# A nanobody against an LprI-like domain: review of the interface

The binder covered a largely helical surface on the lysozyme inhibitor LprI-like N-terminal domain-containing protein from Bacteroidota. This surface comprised a stretch near the N-terminus, a later helix, and the tyrosine-rich turn leading into that helix. The binder was a 120-residue nanobody (VHH), and both chains are numbered sequentially here, without an antibody numbering scheme.

Target sequence: MNKIILSLLLTFSINCFSQTQAEINQKAYDIYDKADKNLNTVYQQILIKYKSDKLFVENLKKSQRIWITFRDAEMDMKYPNYPNYYYGSIQPTCRAIYLTELTESRIKNLTIWLNGIEEGDVCSGSVKTN

Starting binder: EVQLAESGGGLVEPGGSLRLSCAASGRVSIPAIMGWGRQAPGKQRELVATISRKGIELYVDSVKGRFTISRDNAKNTVYLQMNSLKPEDTAVYYCNAWYRIGDGPAQESWGQGTQVTVSS

The two are predicted to dock like this:
Amino acid sequence: MNKIILSLLLTFSINCFSQTQAEINQKAYDIYDKADKNLNTVYQQILIKYKSDKLFVENLKKSQRIWITFRDAEMDMKYPNYPNYYYGSIQPTCRAIYLTELTESRIKNLTIWLNGIEEGDVCSGSVKTN
Amino acid sequence: EVQLAESGGGLVEPGGSLRLSCAASGRVSIPAIMGWGRQAPGKQRELVATISRKGIELYVDSVKGRFTISRDNAKNTVYLQMNSLKPEDTAVYYCNAWYRIGDGPAQESWGQGTQVTVSS
Repeated sequence: MNKIILSLLLTFSINCFSQTQAEINQKAYDIYDKADKNLNTVYQQILIKYKSDKLFVENLKKSQRIWITFRDAEMDMKYPNYPNYYYGSIQPTCRAIYLTELTESRIKNLTIWLNGIEEGDVCSGSVKTN
Repeated sequence: EVQLAESGGGLVEPGGSLRLSCAASGRVSIPAIMGWGRQAPGKQRELVATISRKGIELYVDSVKGRFTISRDNAKNTVYLQMNSLKPEDTAVYYCNAWYRIGDGPAQESWGQGTQVTVSS
């Protein structure tokens, strides 16, 4: 006795020691999950509102694919694969916070296409008037 | 090194309120993440709430809706406003900080604690 008992003892010891840190870490990722869902909602609403503008829609899809790659590269840049002792048990919270920041910045930018812009802006481009 | 000094604990009746304060000082005066933990008699220390430098607040379920964490970076201070206190909130409350010195690894500091007692 054997891997099961040893595994349970190790898991139990870790869980007792860091249970509320894991809960805090999960709460941080819940915030990111909400931001990610909000981004997807904004993106889909733009696709619907602009469906007759095929050139814009193609460019939006391309922009979003590139943004996802950028987001993941930003995460690797800010949090490289250093040894785990470098980051501490708070690291999942830190990662979730930065993911949320990147995602909310993208939401803010894309939301311009949903809100539209006041008539007369020569720089409005594809943004519809409100 | 970061020094943490808590204050604001005391005796309060169920349903009452207390506000805890924690001043941070030392080489890192504005730690990236600050928070509060608590330890009730005979129990392990548990985190209660954390707040990032930019104000992102995270709470464990047992206190969400009743406790509010905040920070004032100009004063290097974190606060815990505790409302609707219950006997099970009785514990020593500890200030917590995560920080780095220079390019070194992440470090965690805890304060000396302040007693909160909720009894009828």

Every structure and binding outcome below was computed, and nothing was measured.

At the start, binder L47, L58 and V60 gathered around target I24, while binder I33 and W98 met target I90 and binder I56 met target I97. CDR3 ran along target Y86 and Y87. Salt bridges joined binder K54 to target E101 and binder D61 to target K27. Each step applied mutations to the reference, meaning the best binder up to that point.

## The margins of CDR3 and CDR2

With Q107E, the predicted association with the target improved. Neither glutamine nor glutamate held a steady contact from this CDR3 position. Elsewhere, binder V60 gained packing against target T20, and binder W98 lost its contact with target G88. These shifts did not clearly explain the gain, but Q107E entered the reference.

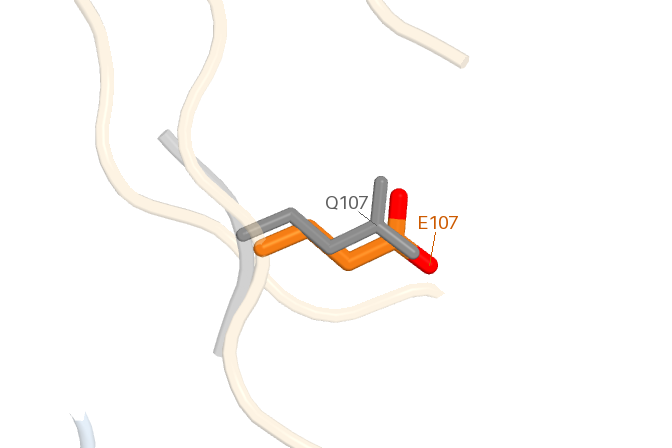
Q107E, with no target residue near enough to draw; close-ups show the old side chain in gray, the new one in orange and target residues in blue. In every panel, a dashed line is a polar contact in that particular model; some don't hold up in repeat predictions, and the text doesn't count them.

For S52D, the model expected binding to fall. The CDR2 serine had only grazed target I97, whereas aspartate rested against it. A carboxylate beside a hydrocarbon side chain gives up water without gaining a polar partner, which may have outweighed the closer fit. S52 stayed.

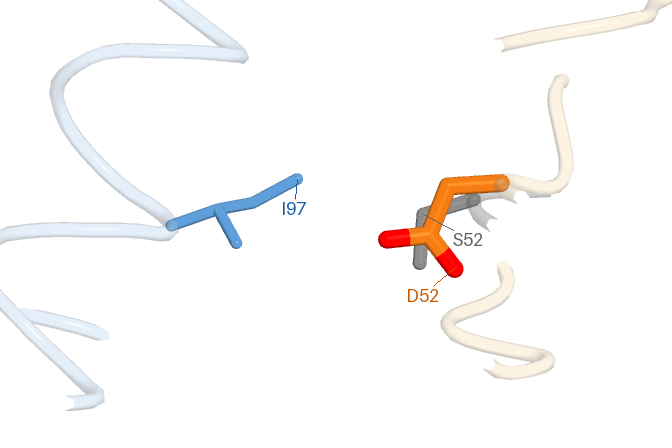
S52D beside target I97.

## The later helix and the tyrosine turn

The I33F/R100K variant was judged beneficial for predicted binding. In CDR1, isoleucine had reached only target I90, while phenylalanine spread across I90, T93, C94 and I97, a mostly nonpolar helix face suited to a broad ring. In CDR3, lysine kept the arginine's hydrogen bond to target Y86 but not its packing there.

The backbone of binder D103 also gained a hydrogen bond to Y86, W98 recovered target G88, and V60 let go of target T20. The ring offered a plausible explanation, although this step could not separate the two mutations. Both were carried forward.

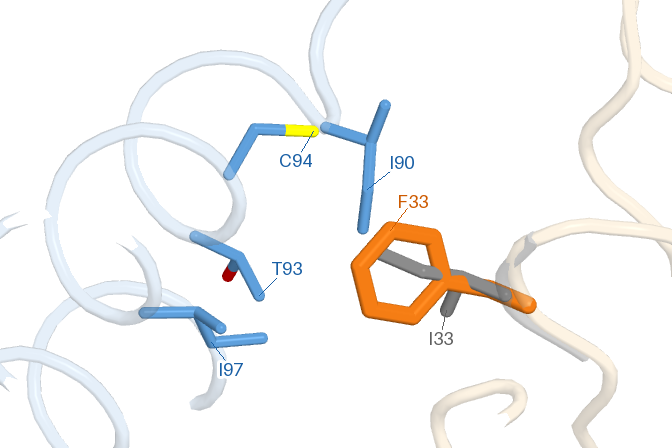
I33F with target I90, T93, C94 and I97.

With Y59W/G104N, the modelled association deteriorated. Tryptophan, like tyrosine, only skirted target I24 and K27 from CDR2, and asparagine, like glycine, only brushed target Y86 from CDR3. Binder P105 picked up target Y85, but the D103 hydrogen bond to Y86 disappeared. The larger side chains added no packing of their own, and the pair was discarded without either being singled out as the cause.

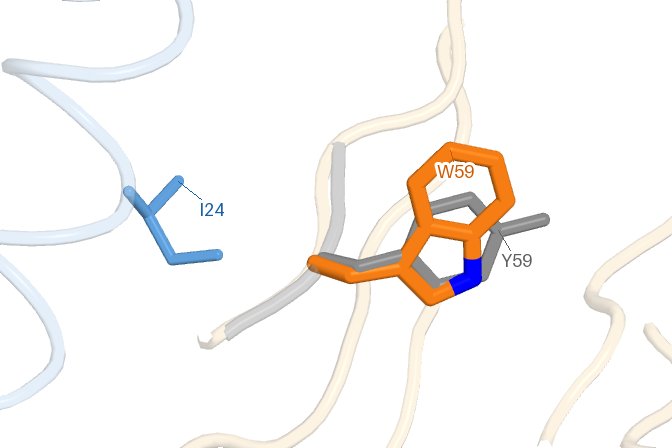
Y59W near target I24.

## The N-terminal stretch

For E108F, the model expected binding to rise. Glutamate at this CDR3 position had no lasting partner, whereas phenylalanine lay against target F17. Pairing two aromatic rings shelters nonpolar surface on both, which probably accounted for the gain. Binder T50 also came to rest on target I24, and V60 regained target T20. The reference now carried Q107E/I33F/R100K/E108F.

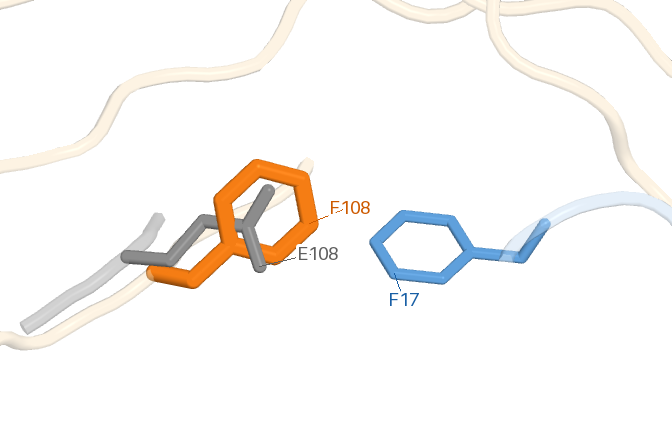
E108F next to target F17.

The verdict on T50G/L58R was a large predicted loss of binding. In the reference, both CDR2 residues touched target I24, and L58 also covered target K27 and A28. The variant could not be placed reliably on the target, so its contacts were unknown. Glycine removed a packing side chain, and arginine brought positive charge toward a nonpolar patch bordered by lysine. Either could have been responsible, and neither was kept.

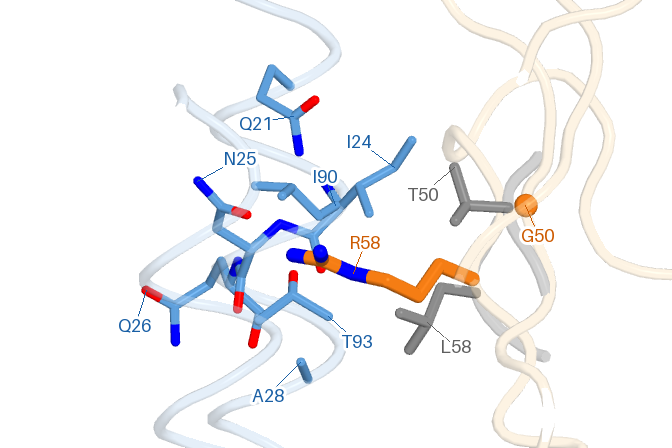
T50G/L58R laid onto the reference pose, with nearby target residues including Q21, I24 and A28.

## Along CDR3

With G104Q, the predicted association weakened. Glutamine made no more than the glycine's glancing contact with target Y86, and the neighboring D103 backbone again lost its hydrogen bond to that tyrosine, as it had in the variant containing G104N. Glycine may have allowed a loop shape that residues with side chains adopt less easily. It was retained.

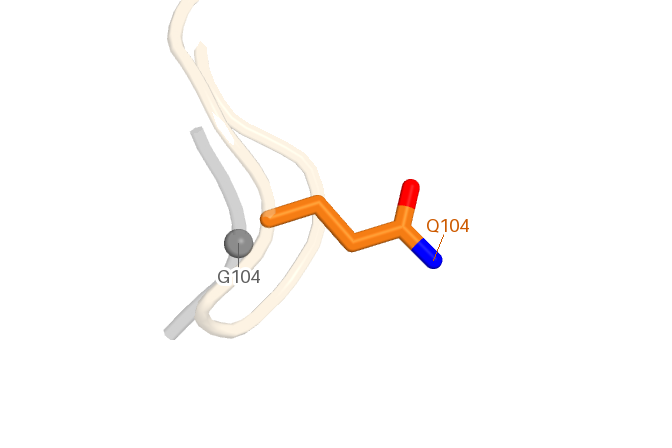
G104Q, with no target residue close enough to be shown.

For F108D, the model expected binding to drop. Aspartate made no steady contact where phenylalanine had met target F17, and binder L47 and T50 both came away from target I24. Like the original glutamate, a short acid apparently had little to offer an aromatic partner. The reference was unchanged.

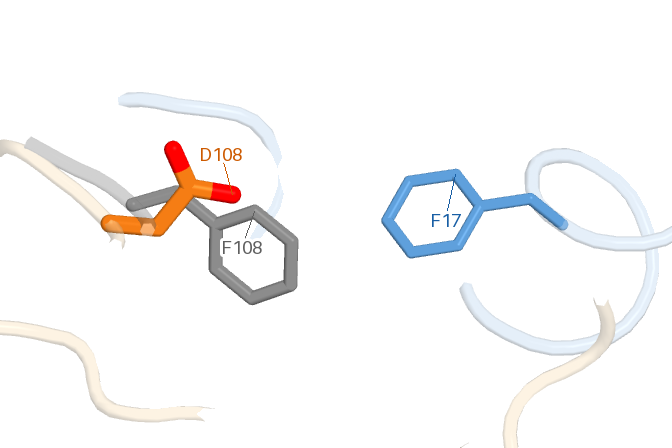
F108D near target F17.

## CDR1 and CDR3 on either side of the site

The F33I/P105V variant was judged strongly detrimental to predicted binding. It gave up the ring that spanned target I90, T93, C94 and I97, together with the proline that rested on target Y85 and Y86. No dependable binding arrangement emerged. Isoleucine at 33 had been compatible with a bound structure in the starting design, so the proline substitution or the combination may have deepened the loss. The pair was dropped.

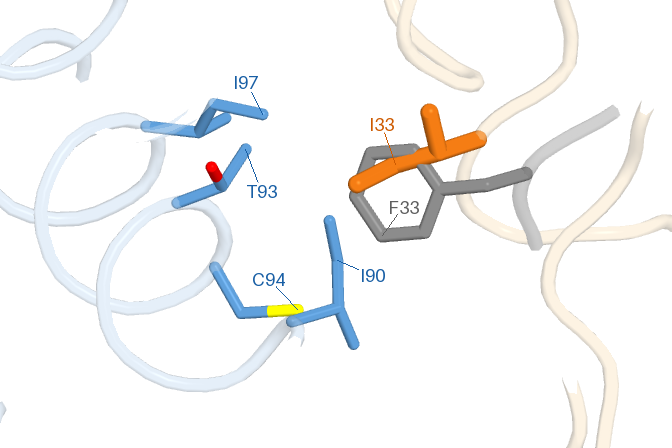
F33I with target I90, T93, C94 and I97.

With F33G, the modelled association deteriorated sharply, and the binder's position became uncertain. Glycine left no side chain to cover the helix face from target I90 to I97, and it may also have loosened CDR1. As a single mutation, it showed that the reference depended on position 33, and the phenylalanine stayed.

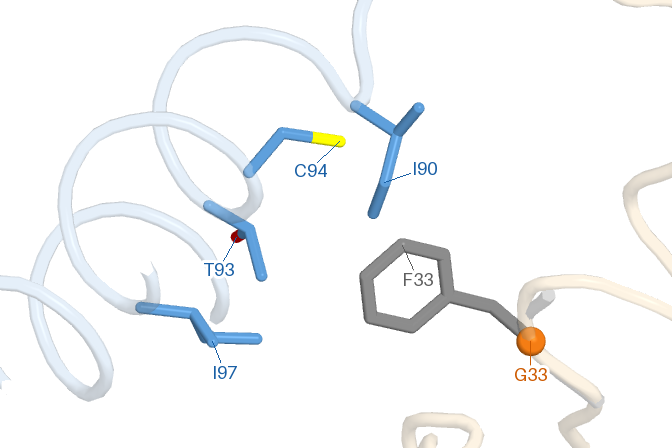
F33G laid onto the reference pose, facing target I90, T93, C94 and I97.

For F108T, the model expected weaker binding. Threonine did not maintain the contact with target F17. Binder W98 gained a hydrogen bond to target S89 but left G88, while T50 lost target I24 and D103 lost its bond to target Y86. Since a neutral residue also fell short, the likely issue at 108 was missing nonpolar reach rather than charge alone. F108 was kept.

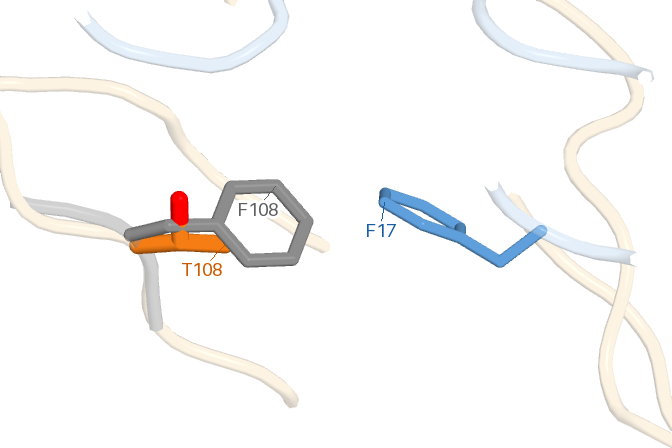
F108T near target F17.

F33D came out as highly detrimental in the prediction, and it yielded no trustworthy model of the complex. In the reference arrangement, aspartate would have put a charge against target I90, T93, C94 and I97 while covering much less of them than the ring did. That mismatch probably explained the result, and the mutation was rejected.

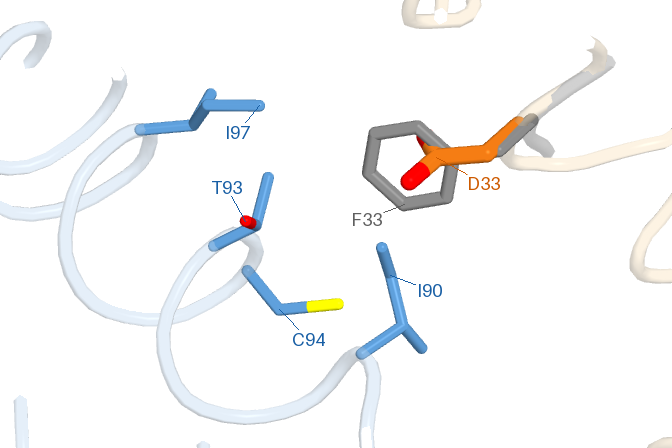
F33D laid onto the reference pose, beside target I90, T93, C94 and I97.

## The turn from target Y85 to I90

With P105M, the predicted association worsened greatly. Proline had lain against both target Y85 and Y86, but methionine touched only Y85. The D103 bond to Y86 and the T50 contact with target I24 also went. Binder K64 moved away from the like charge of target K27, which did not make up the difference. Proline probably contributed both a compact surface and a constrained backbone, a reading consistent with the earlier variant containing P105V. It remained in the reference.

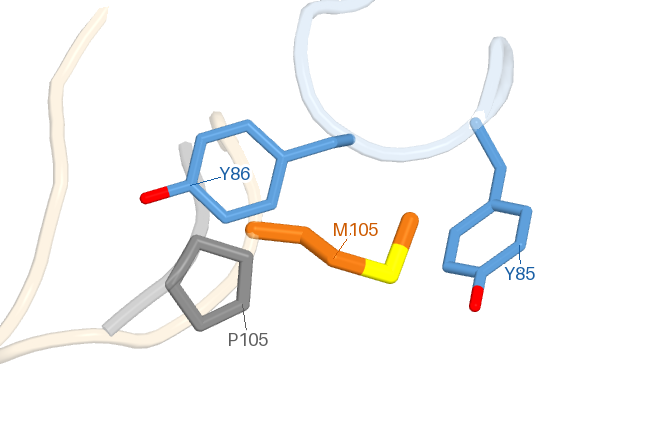
P105M with target Y85 and Y86.

For W98M, the model expected binding to fall steeply. The CDR3 tryptophan had covered target G88 and I90, and with methionine the binder found no well-defined position. A glycine leaves the target's backbone exposed to a flat ring, and a thin, flexible chain presumably could not fill the same space despite being nonpolar. W98 stayed.

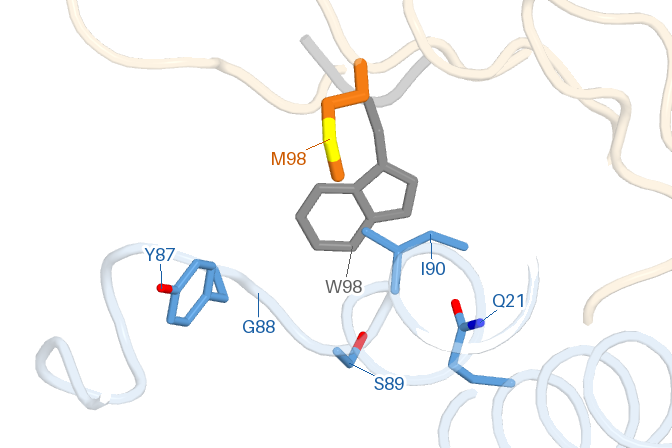
W98M laid onto the reference pose, near target Q21, Y87, G88, S89 and I90.

The verdict on G104F was a severe predicted loss, with no reliable placement of the binder. Glycine had scarcely touched target Y86, so lost side-chain packing could not be the reason. Together with the asparagine and glutamine variants, this suggested a need for backbone freedom or a lack of room, with the bulkiest residue tolerated least. G104 was preserved.

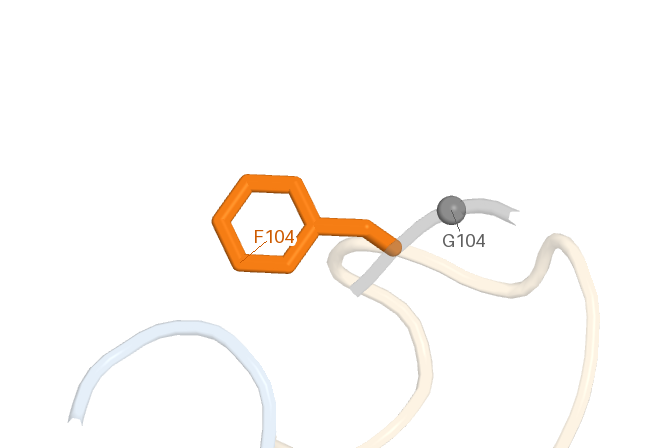
G104F laid onto the reference pose, with no target residue within drawing distance.

## The helix face and its adjoining turn

With A32S/F33I, the modelled association declined. Neither alanine nor serine at 32 had a steady partner. Isoleucine at 33 retreated to target I90 alone, giving up T93, C94 and I97, and binder L47 lost target I24. The reduced coverage was the likelier cause, though an effect of serine on CDR1 could not be excluded. Neither mutation was adopted.

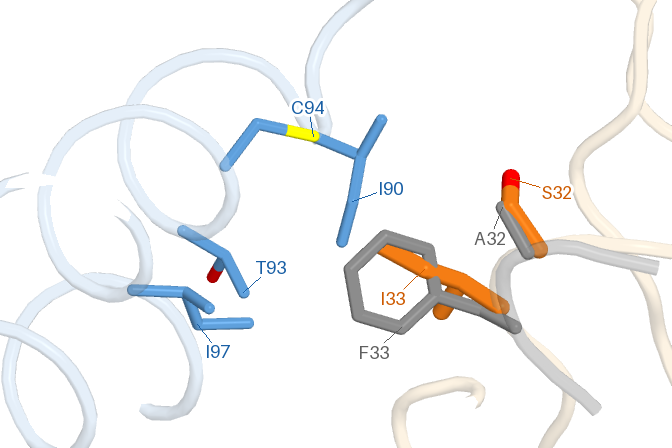
A32S/F33I with target I90, T93, C94 and I97.

For F33Y, the model expected a large fall in binding. Tyrosine added only a hydroxyl to the ring that had covered target I90, T93, C94 and I97, yet the complex could no longer be modelled with confidence. The hydroxyl may have lacked space or a hydrogen-bond partner. Aromatic character alone therefore seemed insufficient, and F33 was retained.

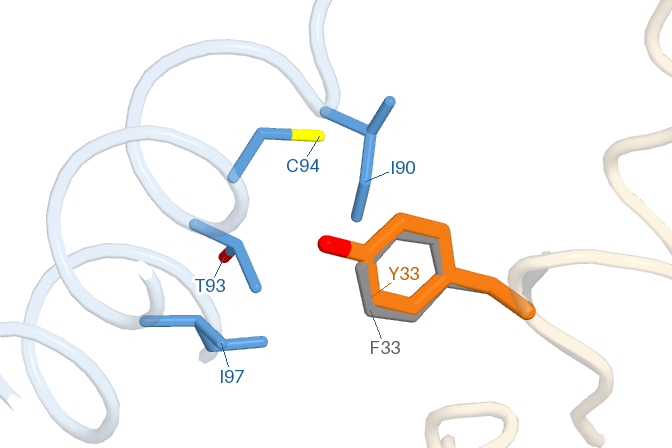
F33Y laid onto the reference pose, against target I90, T93, C94 and I97.

The A106R variant was judged very detrimental to predicted binding. The CDR3 alanine had nestled against target Y87 and shared a main-chain hydrogen bond with target Y86, whereas arginine gave no credible bound structure. Such a bond requires the two backbones to lie close together, and a long, charged side chain may have prevented that approach. A106 stayed.

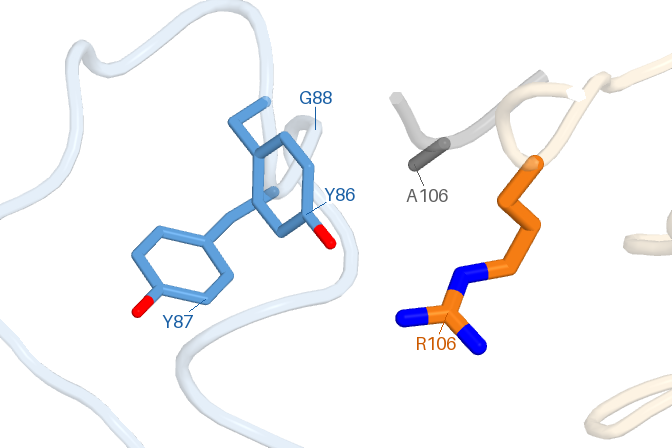
A106R laid onto the reference pose, beside target Y86, Y87 and G88.

## The resulting interface

The best design overall was the reference established at the E108F step, carrying I33F/R100K/Q107E/E108F. Its predicted binding was far better than that of the starting nanobody, and its interface was modelled with confidence.

Final binder: EVQLAESGGGLVEPGGSLRLSCAASGRVSIPAFMGWGRQAPGKQRELVATISRKGIELYVDSVKGRFTISRDNAKNTVYLQMNSLKPEDTAVYYCNAWYKIGDGPAEFSWGQGTQVTVSS

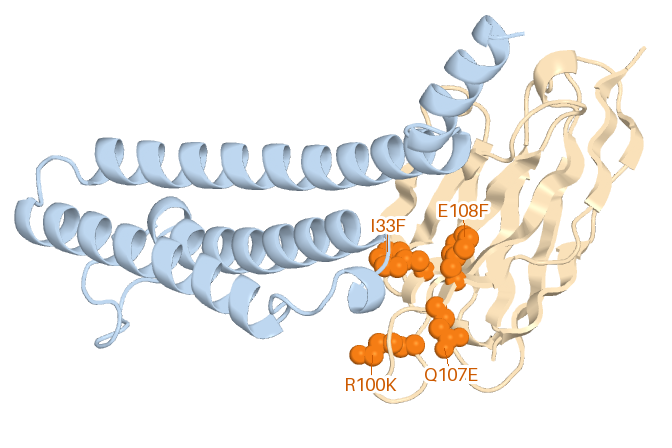
The whole final complex, with the target in pale blue, the binder in pale orange and the side chains that differ from the start as orange spheres.

## What this target wants from a binder

The predictions favored close-fitting aromatic side chains at three sites: binder F33 across target I90, T93, C94 and I97, binder W98 over target G88 and I90, and binder F108 against target F17. Position 33 was selective enough to disfavor even tyrosine. Binder L47 and W110 completed the packing around F17.

Along target Y85 to Y87, the predictions favored a compact CDR3 with G104, P105 and A106, supported by hydrogen bonds to Y86 from binder K100 and the backbones of D103 and A106. Around target I24, they favored keeping the uncharged packing of binder L47, T50, L58 and V60, though T50 and L58 were only changed together and the other two were never varied. The salt bridges from binder K54 and D61 were also untested, and the preference for E107 remained unexplained.

The changes to avoid, on these predictions, were acids facing nonpolar surface at binder positions 33, 52 and 108, smaller replacements for the three aromatic residues, and added bulk at 104 to 106.